Variants of a nanobody against a NIPSNAP domain-containing protein

The target was a NIPSNAP domain-containing protein: MIHQLRIYEIFEHNKSAFHARFRDHAQRIMRKYGFEIVSMWEANSSQRTEFVYLLTWPDEVTKNAAWAKFMADEEWKEIKRVTSAEHGDLVGSIEDRVLVPTDYSPAFPGSS

The starting nanobody, numbered sequentially along its chain, was: EVQLVESGGGVVQPGGSLRLSCAASGFTFSRNALYWYRQAAGIERELIASIFPNGYAEYVDSVKGRFTISRDNSENTMYLQMNSLRAEDTGLYYCASDVSTGGGDFGEGKEYWGQGTLVTVSS

Structure prediction before any mutation:
């Protein structure tokens, strides 16, 4: 089991459009390809606003295959094209980190 | 400025081989996924191969076992080795990448395309 931490730079002037796109479209299409989102957050600093989310995967092969399918999905590509044309860029920089849990890590809240 | 430039296309006989190159600049090549698409006459572009930063590759069924995607991060270049070519492989071949506007890792970025390189498989 591995986790994948995603950190997106987003922008105050159009973050409502980012959130609408992620909430209403990205999550659904990601779920179609077996993505499992543990949680999603905003983070703010004096320098930028971030959207942060954590994925869980059985292994890196499964993760890579799912990402390839998601990024090639025609509906998702069209949604990105339309929203970028209307609102400009919704995402700036992206950081991606694959995380391996420590053996002392507690379970996530809400797990049984 | 993000730029992707394909080369290596040409005319080959059925059963022959070609190696395509995609030279990349204007983004952190080693942290981004790259793709090969092809477009036959009268058909929409189709994704045929993907390669991720860690070297993981994915292929469509029609090219599995015949084509190999690879990358050289020291030369900022992606390759497509095409073996056992068939007439149906004829088309314009494009490299593409999803590059975040602010840089960094792959994902929900803007899609950039090369101009394409022509592959013709005929006797």
């Amino acid at each position: 089991m591995i986790h994948q931490l995603r950190i997106y730079e987003i922008f105050e002037h159009n973050k409502s459009a980012f959130h609408a796109r992620f909430r209403d479209h990205a999550q659904r299409i990601m779920r179609k390809y077996g993505f499992e989102i543990v949680s999603m957050w905003e983070a703010n600093s004096s320098q930028r606003t971030e959207f942060v989310y954590l994925l869980t995967w059985p292994d890196e092969v499964t993760k890579n295959a799912a990402w390839a399918k998601f990024m090639a999905d025609e509906e998702w590509k069209e949604i990105k094209r339309v929203t970028s044309a209307e609102h400009g860029d919704l995402v700036g920089s992206i950081e991606d980190r694959v995380l391996v849990p420590t053996d002392y890590s507690p379970a996530f809240p809400g797990s049984s | 400025e993000v730029q992707l430039v394909e080369s290596g296309g040409g005319v080959v006989q059925p059963g022959g081989s070609l190696r395509l190159s995609c030279a990349a600049s204007g983004f952190t090549f080693s942290r981004n996924a790259l793709y090969w698409y092809r477009q036959a006459a009268g058909i929409e572009r189709e994704l045929i191969a993907s390669i991720f930063p860690n070297g993981y590759a994915e292929y469509v069924d029609s090219v599995k076992g015949r084509f190999t995607i690879s990358r050289d991060n020291s030369e900022n270049t992606m390759y497509l080795q095409m073996n056992s070519l068939r007439a149906e492989d004829t088309g314009l071949y494009y490299c593409a990448s999803d590059v975040s506007t602010g840089g960094g890792d792959f994902g929900e970025g803007k899609e950039y395309w090369g101009q394409g390189t022509l592959v013709t498989v005929s006797s």

All structures and shifts in binding were computed, not measured.

The first variant combined Y56L and F106Y. The binder's Tyr56, in CDR2, lay against target Asn64 and Ala65, while its Phe106, in CDR3, touched target Trp67 and Met71 and made a backbone hydrogen bond to Arg6. The pair gave a poorer predicted binder than the start, which remained the baseline. No reliable pose emerged, and this variant alone could not separate the two changes.

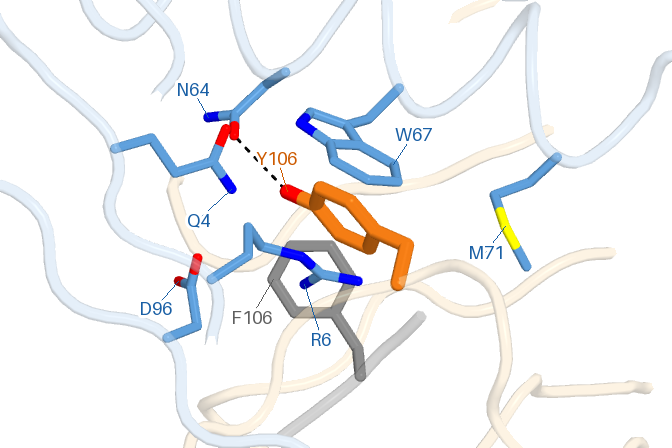
F106Y near target Arg6, Trp67 and Met71, with the old side chain gray, the new one orange and target residues blue. Only one of the repeated predictions is pictured each time, with dashes for its possible hydrogen bonds; the description keeps to bonds found in a majority of the models.

S100Y enlarged a CDR3 serine that rested on target Ile94. It made predicted binding much weaker. The complex could not be modelled with confidence, perhaps because the ring found no room beside the target's strand.

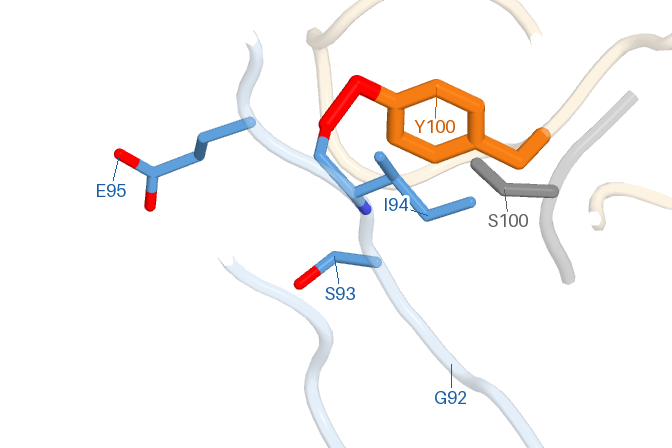
S100Y beside target Gly92, Ser93, Ile94 and Glu95.

G109A added a methyl group to a CDR3 glycine that only grazed target Lys80 and Ile94. Much weaker binding was computed, with no dependable pose. Such faint contacts did not explain the loss; the loop may have needed backbone angles that glycine adopts most easily.

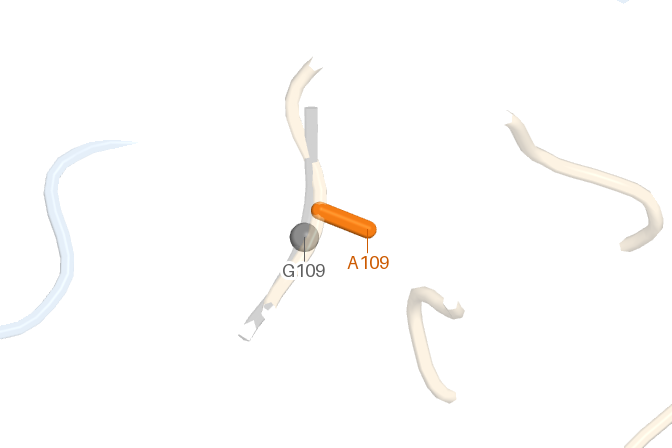
G109A, with no target residue near enough to draw.

G109P put proline at the same site, on the fringe of target Lys80 and Ile94. The prediction was a large loss for binding, and the binder's placement was uncertain. Proline restricts the backbone more than alanine does, so both results suggested a need for glycine's freedom.

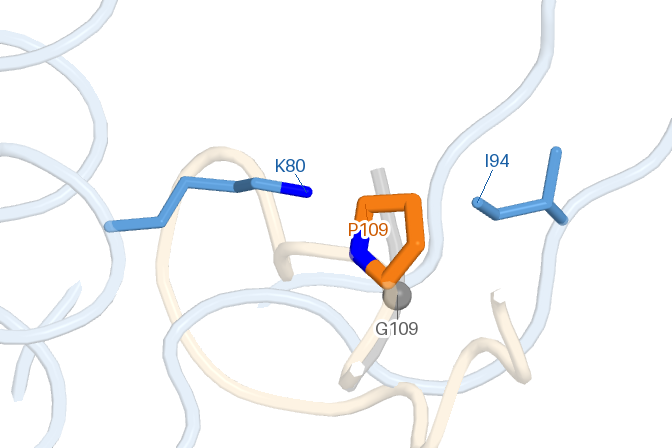
G109P laid onto the baseline's pose, near target Lys80 and Ile94.

G103Y replaced a CDR3 glycine whose backbone hydrogen-bonded to that of target Ile94. This variant was predicted to be a far poorer binder than the baseline. It had no trustworthy pose, but a bulky residue plausibly disturbed the loop's pairing with the strand.

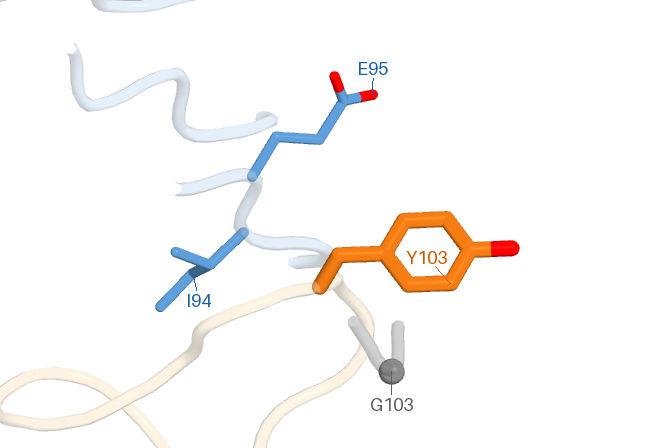
G103Y laid onto the baseline's pose, beside target Ile94 and Glu95.

Y56L, now alone, removed the binder's ring from target Asn64 and Ala65. It weakened predicted binding and left the pose unresolved. This change thus did harm without F106Y, possibly because a flat ring covered the helix surface better than a branched chain.

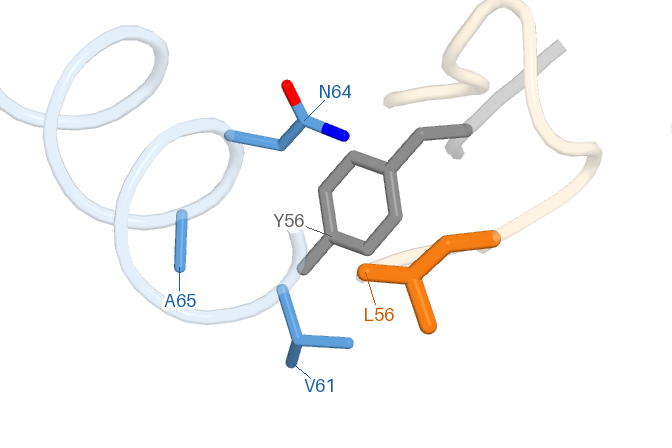
Y56L near target Val61, Asn64 and Ala65.

F52L trimmed a CDR2 phenylalanine that sat against target Trp67 and Ala68. Tighter binding was computed, and this variant became the baseline. Leu52 touched target Asn64 and Ala68. Elsewhere, binder Ala33 reached target Met71, and binder Asn54 and Thr101 gained hydrogen bonds to target Asn64 and the Val91 backbone, respectively. A smaller hydrophobic residue probably let its neighbors settle closer to the helix.

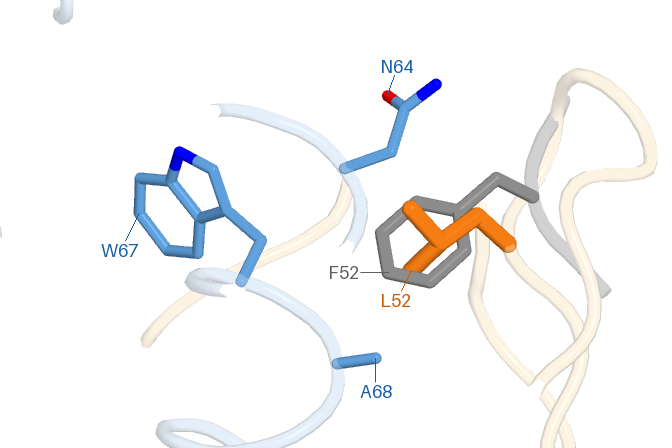
F52L beside target Asn64, Trp67 and Ala68.

F106P exchanged the CDR3 residue whose ring met target Trp67 and Met71 and whose backbone bonded to Arg6. In the model, it was a heavy loss for binding, with no convincing arrangement of the complex. Losing a broad hydrophobic contact and stiffening the loop could both have contributed.

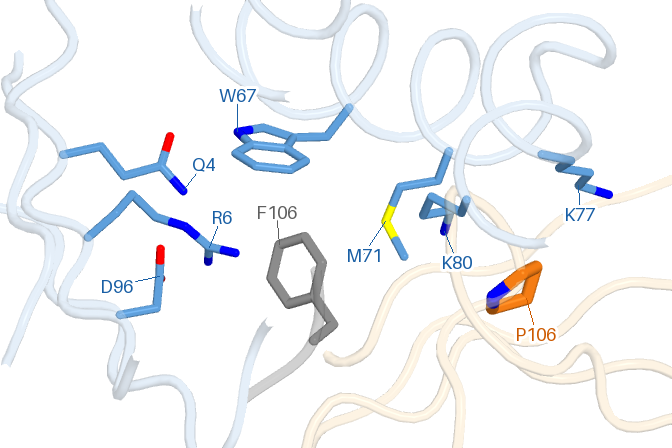
F106P laid onto the baseline's pose, near target Arg6, Trp67 and Met71.

G107N gave a side chain to a CDR3 glycine that brushed target Arg6, Met71, Lys80 and Ile94. The expected result was a far poorer binder than the baseline. Asn107 made only marginal contact, binder Gly102 and Gly103 lost their backbone bonds to target Gly92 and Ile94, and binder Asp105 came near the like charge of target Asp96. The loop had apparently shifted to accommodate the asparagine.

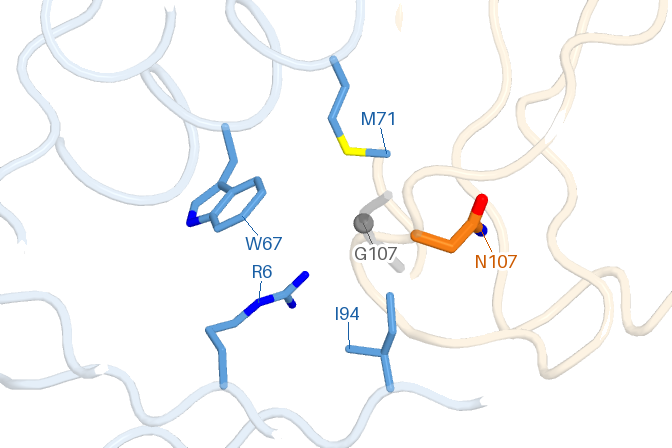
G107N among target Arg6, Trp67, Met71 and Ile94.

L52T shortened the CDR2 leucine lying on target Asn64 and Ala68. It made modelled binding much weaker, and no firm pose was found. With leucine ahead of both phenylalanine and threonine, the site seemed to prefer a medium-sized nonpolar side chain.

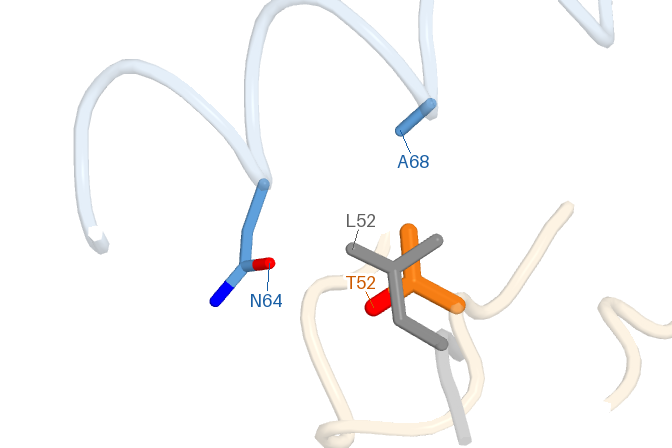
L52T beside target Asn64 and Ala68.

G102Y and D105I came together in CDR3. Binder Gly102 paired with the backbone of target Gly92, while binder Asp105 lay along target Ile94, Glu95 and Asp96, bonding to the backbones of Ile94 and Asp96. Computed binding was essentially unaltered, so neither change was kept. Tyr102 traded the backbone bond for contact with target Phe11, Asp89, Gly92 and Ser93, including a hydrogen bond to Asp89, and Ile105 still paired with target Ile94. Lost contacts at binder Ala33 and Thr101 may have offset any gain.

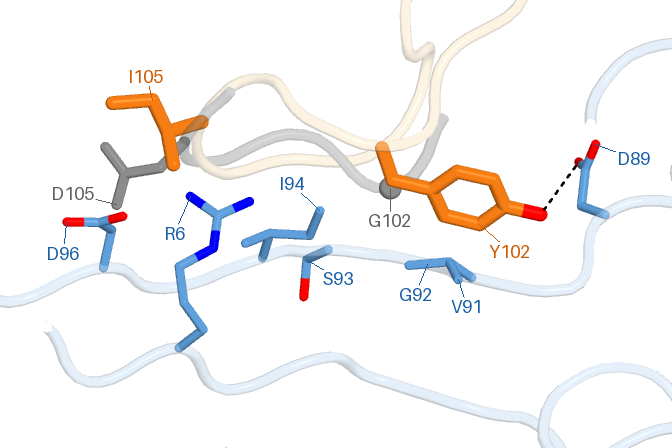
G102Y and D105I near target Asp89, Gly92, Ile94 and Asp96.

D105G and E111D removed that same aspartate from the target's strand and shortened a CDR3 glutamate that formed a salt bridge with target Lys77. Together they were a predicted gain for binding, and both entered the baseline. Gly105 only skimmed target Ile94, and Asp111 kept the bridge. Binder Arg31 and Ser100 gained bonds to the backbones of target Ile94 and Gly92, respectively, although binder Gly103 lost its pairing. Removing a negative charge beside target Glu95 and Asp96 may have helped, but neither change was tested alone.

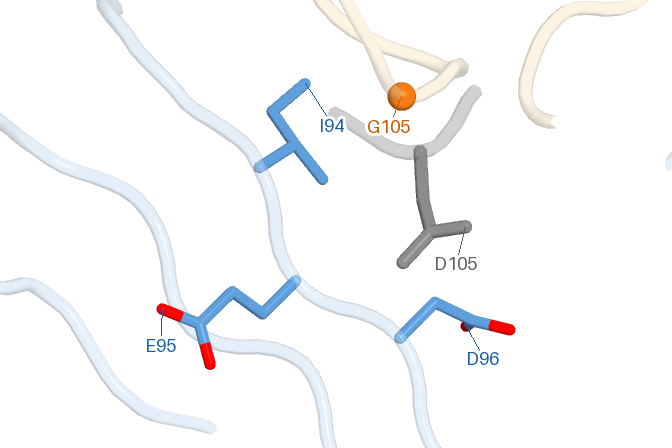
D105G beside target Ile94, Glu95 and Asp96.

T101N and G105S altered a CDR3 threonine hydrogen-bonded to target Asp89 and the new glycine near target Ile94. They gave a far poorer predicted binder than the baseline. Asn101 kept the threonine's contacts with target Asp89, and Ser105 paired with target Ile94, but binder Arg31 and Gly107 lost bonds to target Ile94 and Trp76, respectively. This mix did not explain so large a drop or assign it to either change.

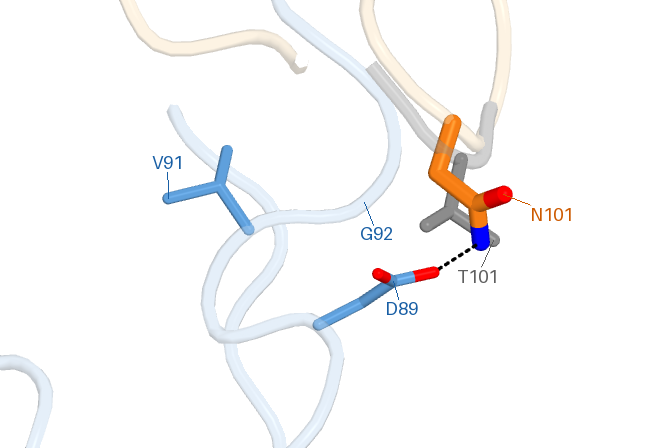
T101N near target Asp89, Val91 and Gly92.

A33V enlarged a CDR1 alanine that touched target Met71. It strengthened predicted binding and was carried forward. Val33 stayed on that methionine, binder Asp98 joined it there, and binder Tyr35 bonded to the methionine's backbone. Binder Glu58 also gained a salt bridge to target Lys69. Valine probably filled the space beside the helix better, outweighing some lost CDR3 contacts.

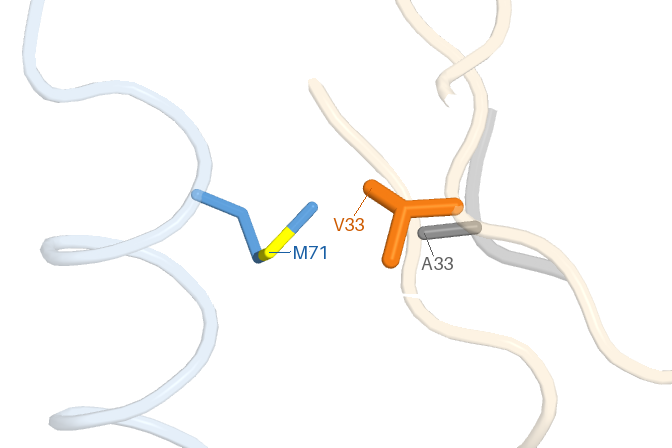
A33V beside target Met71.

E108Y replaced a CDR3 glutamate that formed a salt bridge with target Arg21, hydrogen-bonded to Tyr8 and lay against Trp76 and Val91. Much weaker binding was computed. Tyr108 reached further, to target Phe22 and Met30, but lost the bonds to Tyr8 and Arg21. Extra hydrophobic contact apparently could not replace well-matched polar partners.

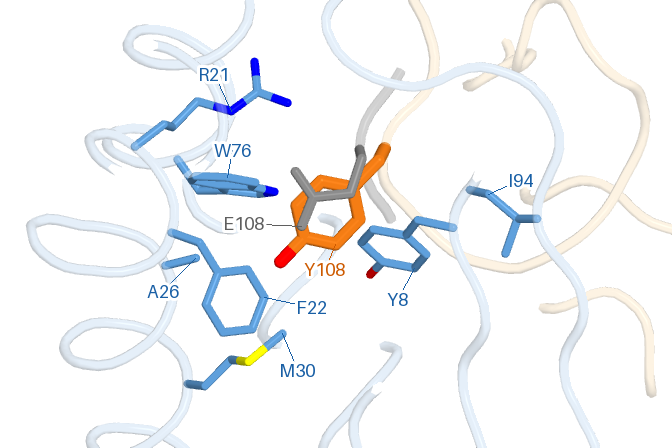
E108Y among target Tyr8, Arg21, Phe22, Met30 and Trp76.

R31K swapped a CDR1 arginine that hydrogen-bonded to the backbone of target Ile94. For predicted binding it was a non-event, and the baseline kept arginine. Lys31 made no lasting contact with the target, which suggested that the bond contributed little.

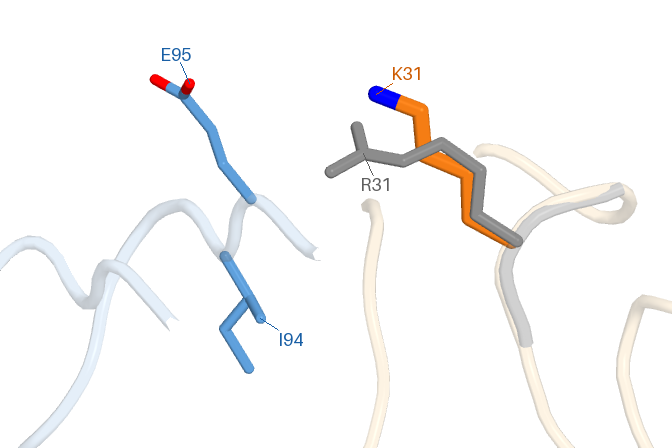
R31K near target Ile94 and Glu95.

E58Y replaced the CDR2 glutamate that touched target Ala68 and bridged to Lys69. The variant was predicted to be on par with the baseline and was not kept. Tyr58 stayed against target Ala68 without the salt bridge, so this charge pair seemed dispensable.

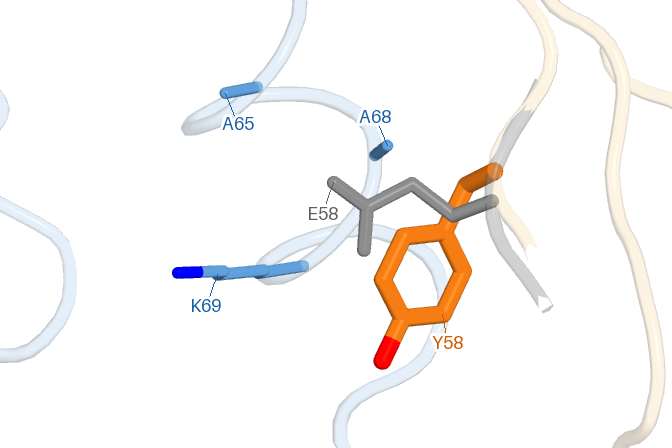
E58Y near target Ala65, Ala68 and Lys69.

F106P was tried on the newer baseline, where binder Phe106 still met target Arg6, Trp67 and Met71. It made predicted binding weaker, though by less than before. Pro106 kept the backbone bond to target Arg6 and the contact with Met71 but lost Trp67, and the loop's pairing with the strand shifted. Proline was probably too small to stand in for the aromatic ring.

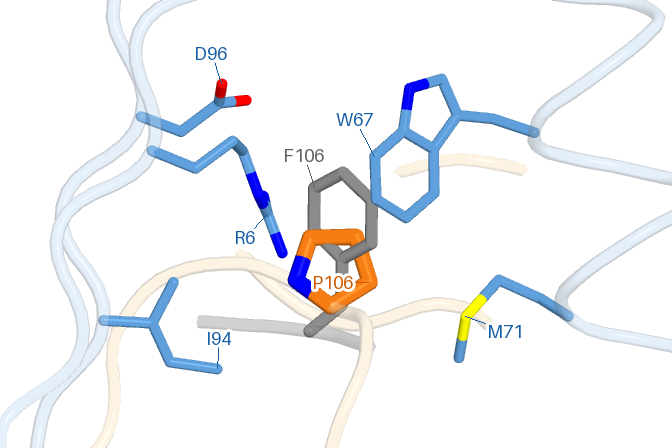
F106P near target Arg6, Trp67, Met71 and Ile94.

The best design overall carried A33V, F52L, D105G and E111D. It was predicted to bind far better than the start, with a confidently modelled interface.

Its sequence was: EVQLVESGGGVVQPGGSLRLSCAASGFTFSRNVLYWYRQAAGIERELIASILPNGYAEYVDSVKGRFTISRDNSENTMYLQMNSLRAEDTGLYYCASDVSTGGGGFGEGKDYWGQGTLVTVSS

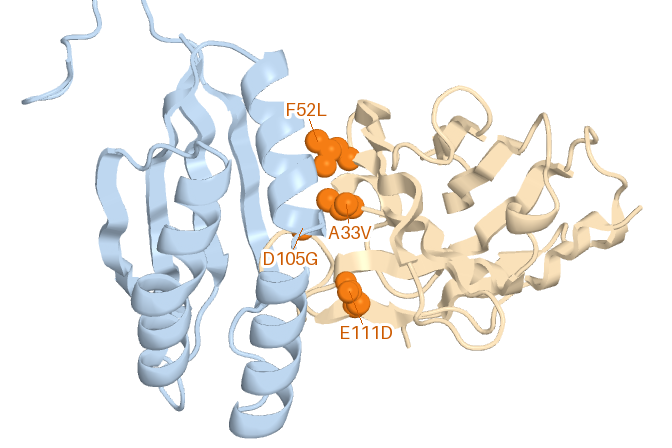
The whole final complex, with the target pale blue, the binder pale orange and the side chains that differ from the start as orange spheres.

Along the target's helix from Asn64 to Met71, the predictions favored hydrophobic side chains of well-matched size. On the binder, that meant valine at 33, leucine at 52 and tyrosine at 56, with Phe106 covering target Trp67 and Met71. Among the binder's charged residues, they favored keeping Glu108 for target Tyr8 and Arg21. Binder Asp98 and Asp111 bridged to target Lys80 and Lys77, though removing those charges was never tested, while positions 31 and 58 tolerated the replacements tried.

Along the target's strand from Gly92 to Asp96, the predictions favored a CDR3 that paired through its backbone and stayed small, with serine at 100 and glycine at 103, 107 and 109. Glycine at 105 was favored in combination with Asp111. The changes to avoid, by these predictions, were tyrosine at 100, 103 or 108, added side chains at 107 or 109, proline at 106, threonine at 52, leucine at 56, and T101N together with G105S.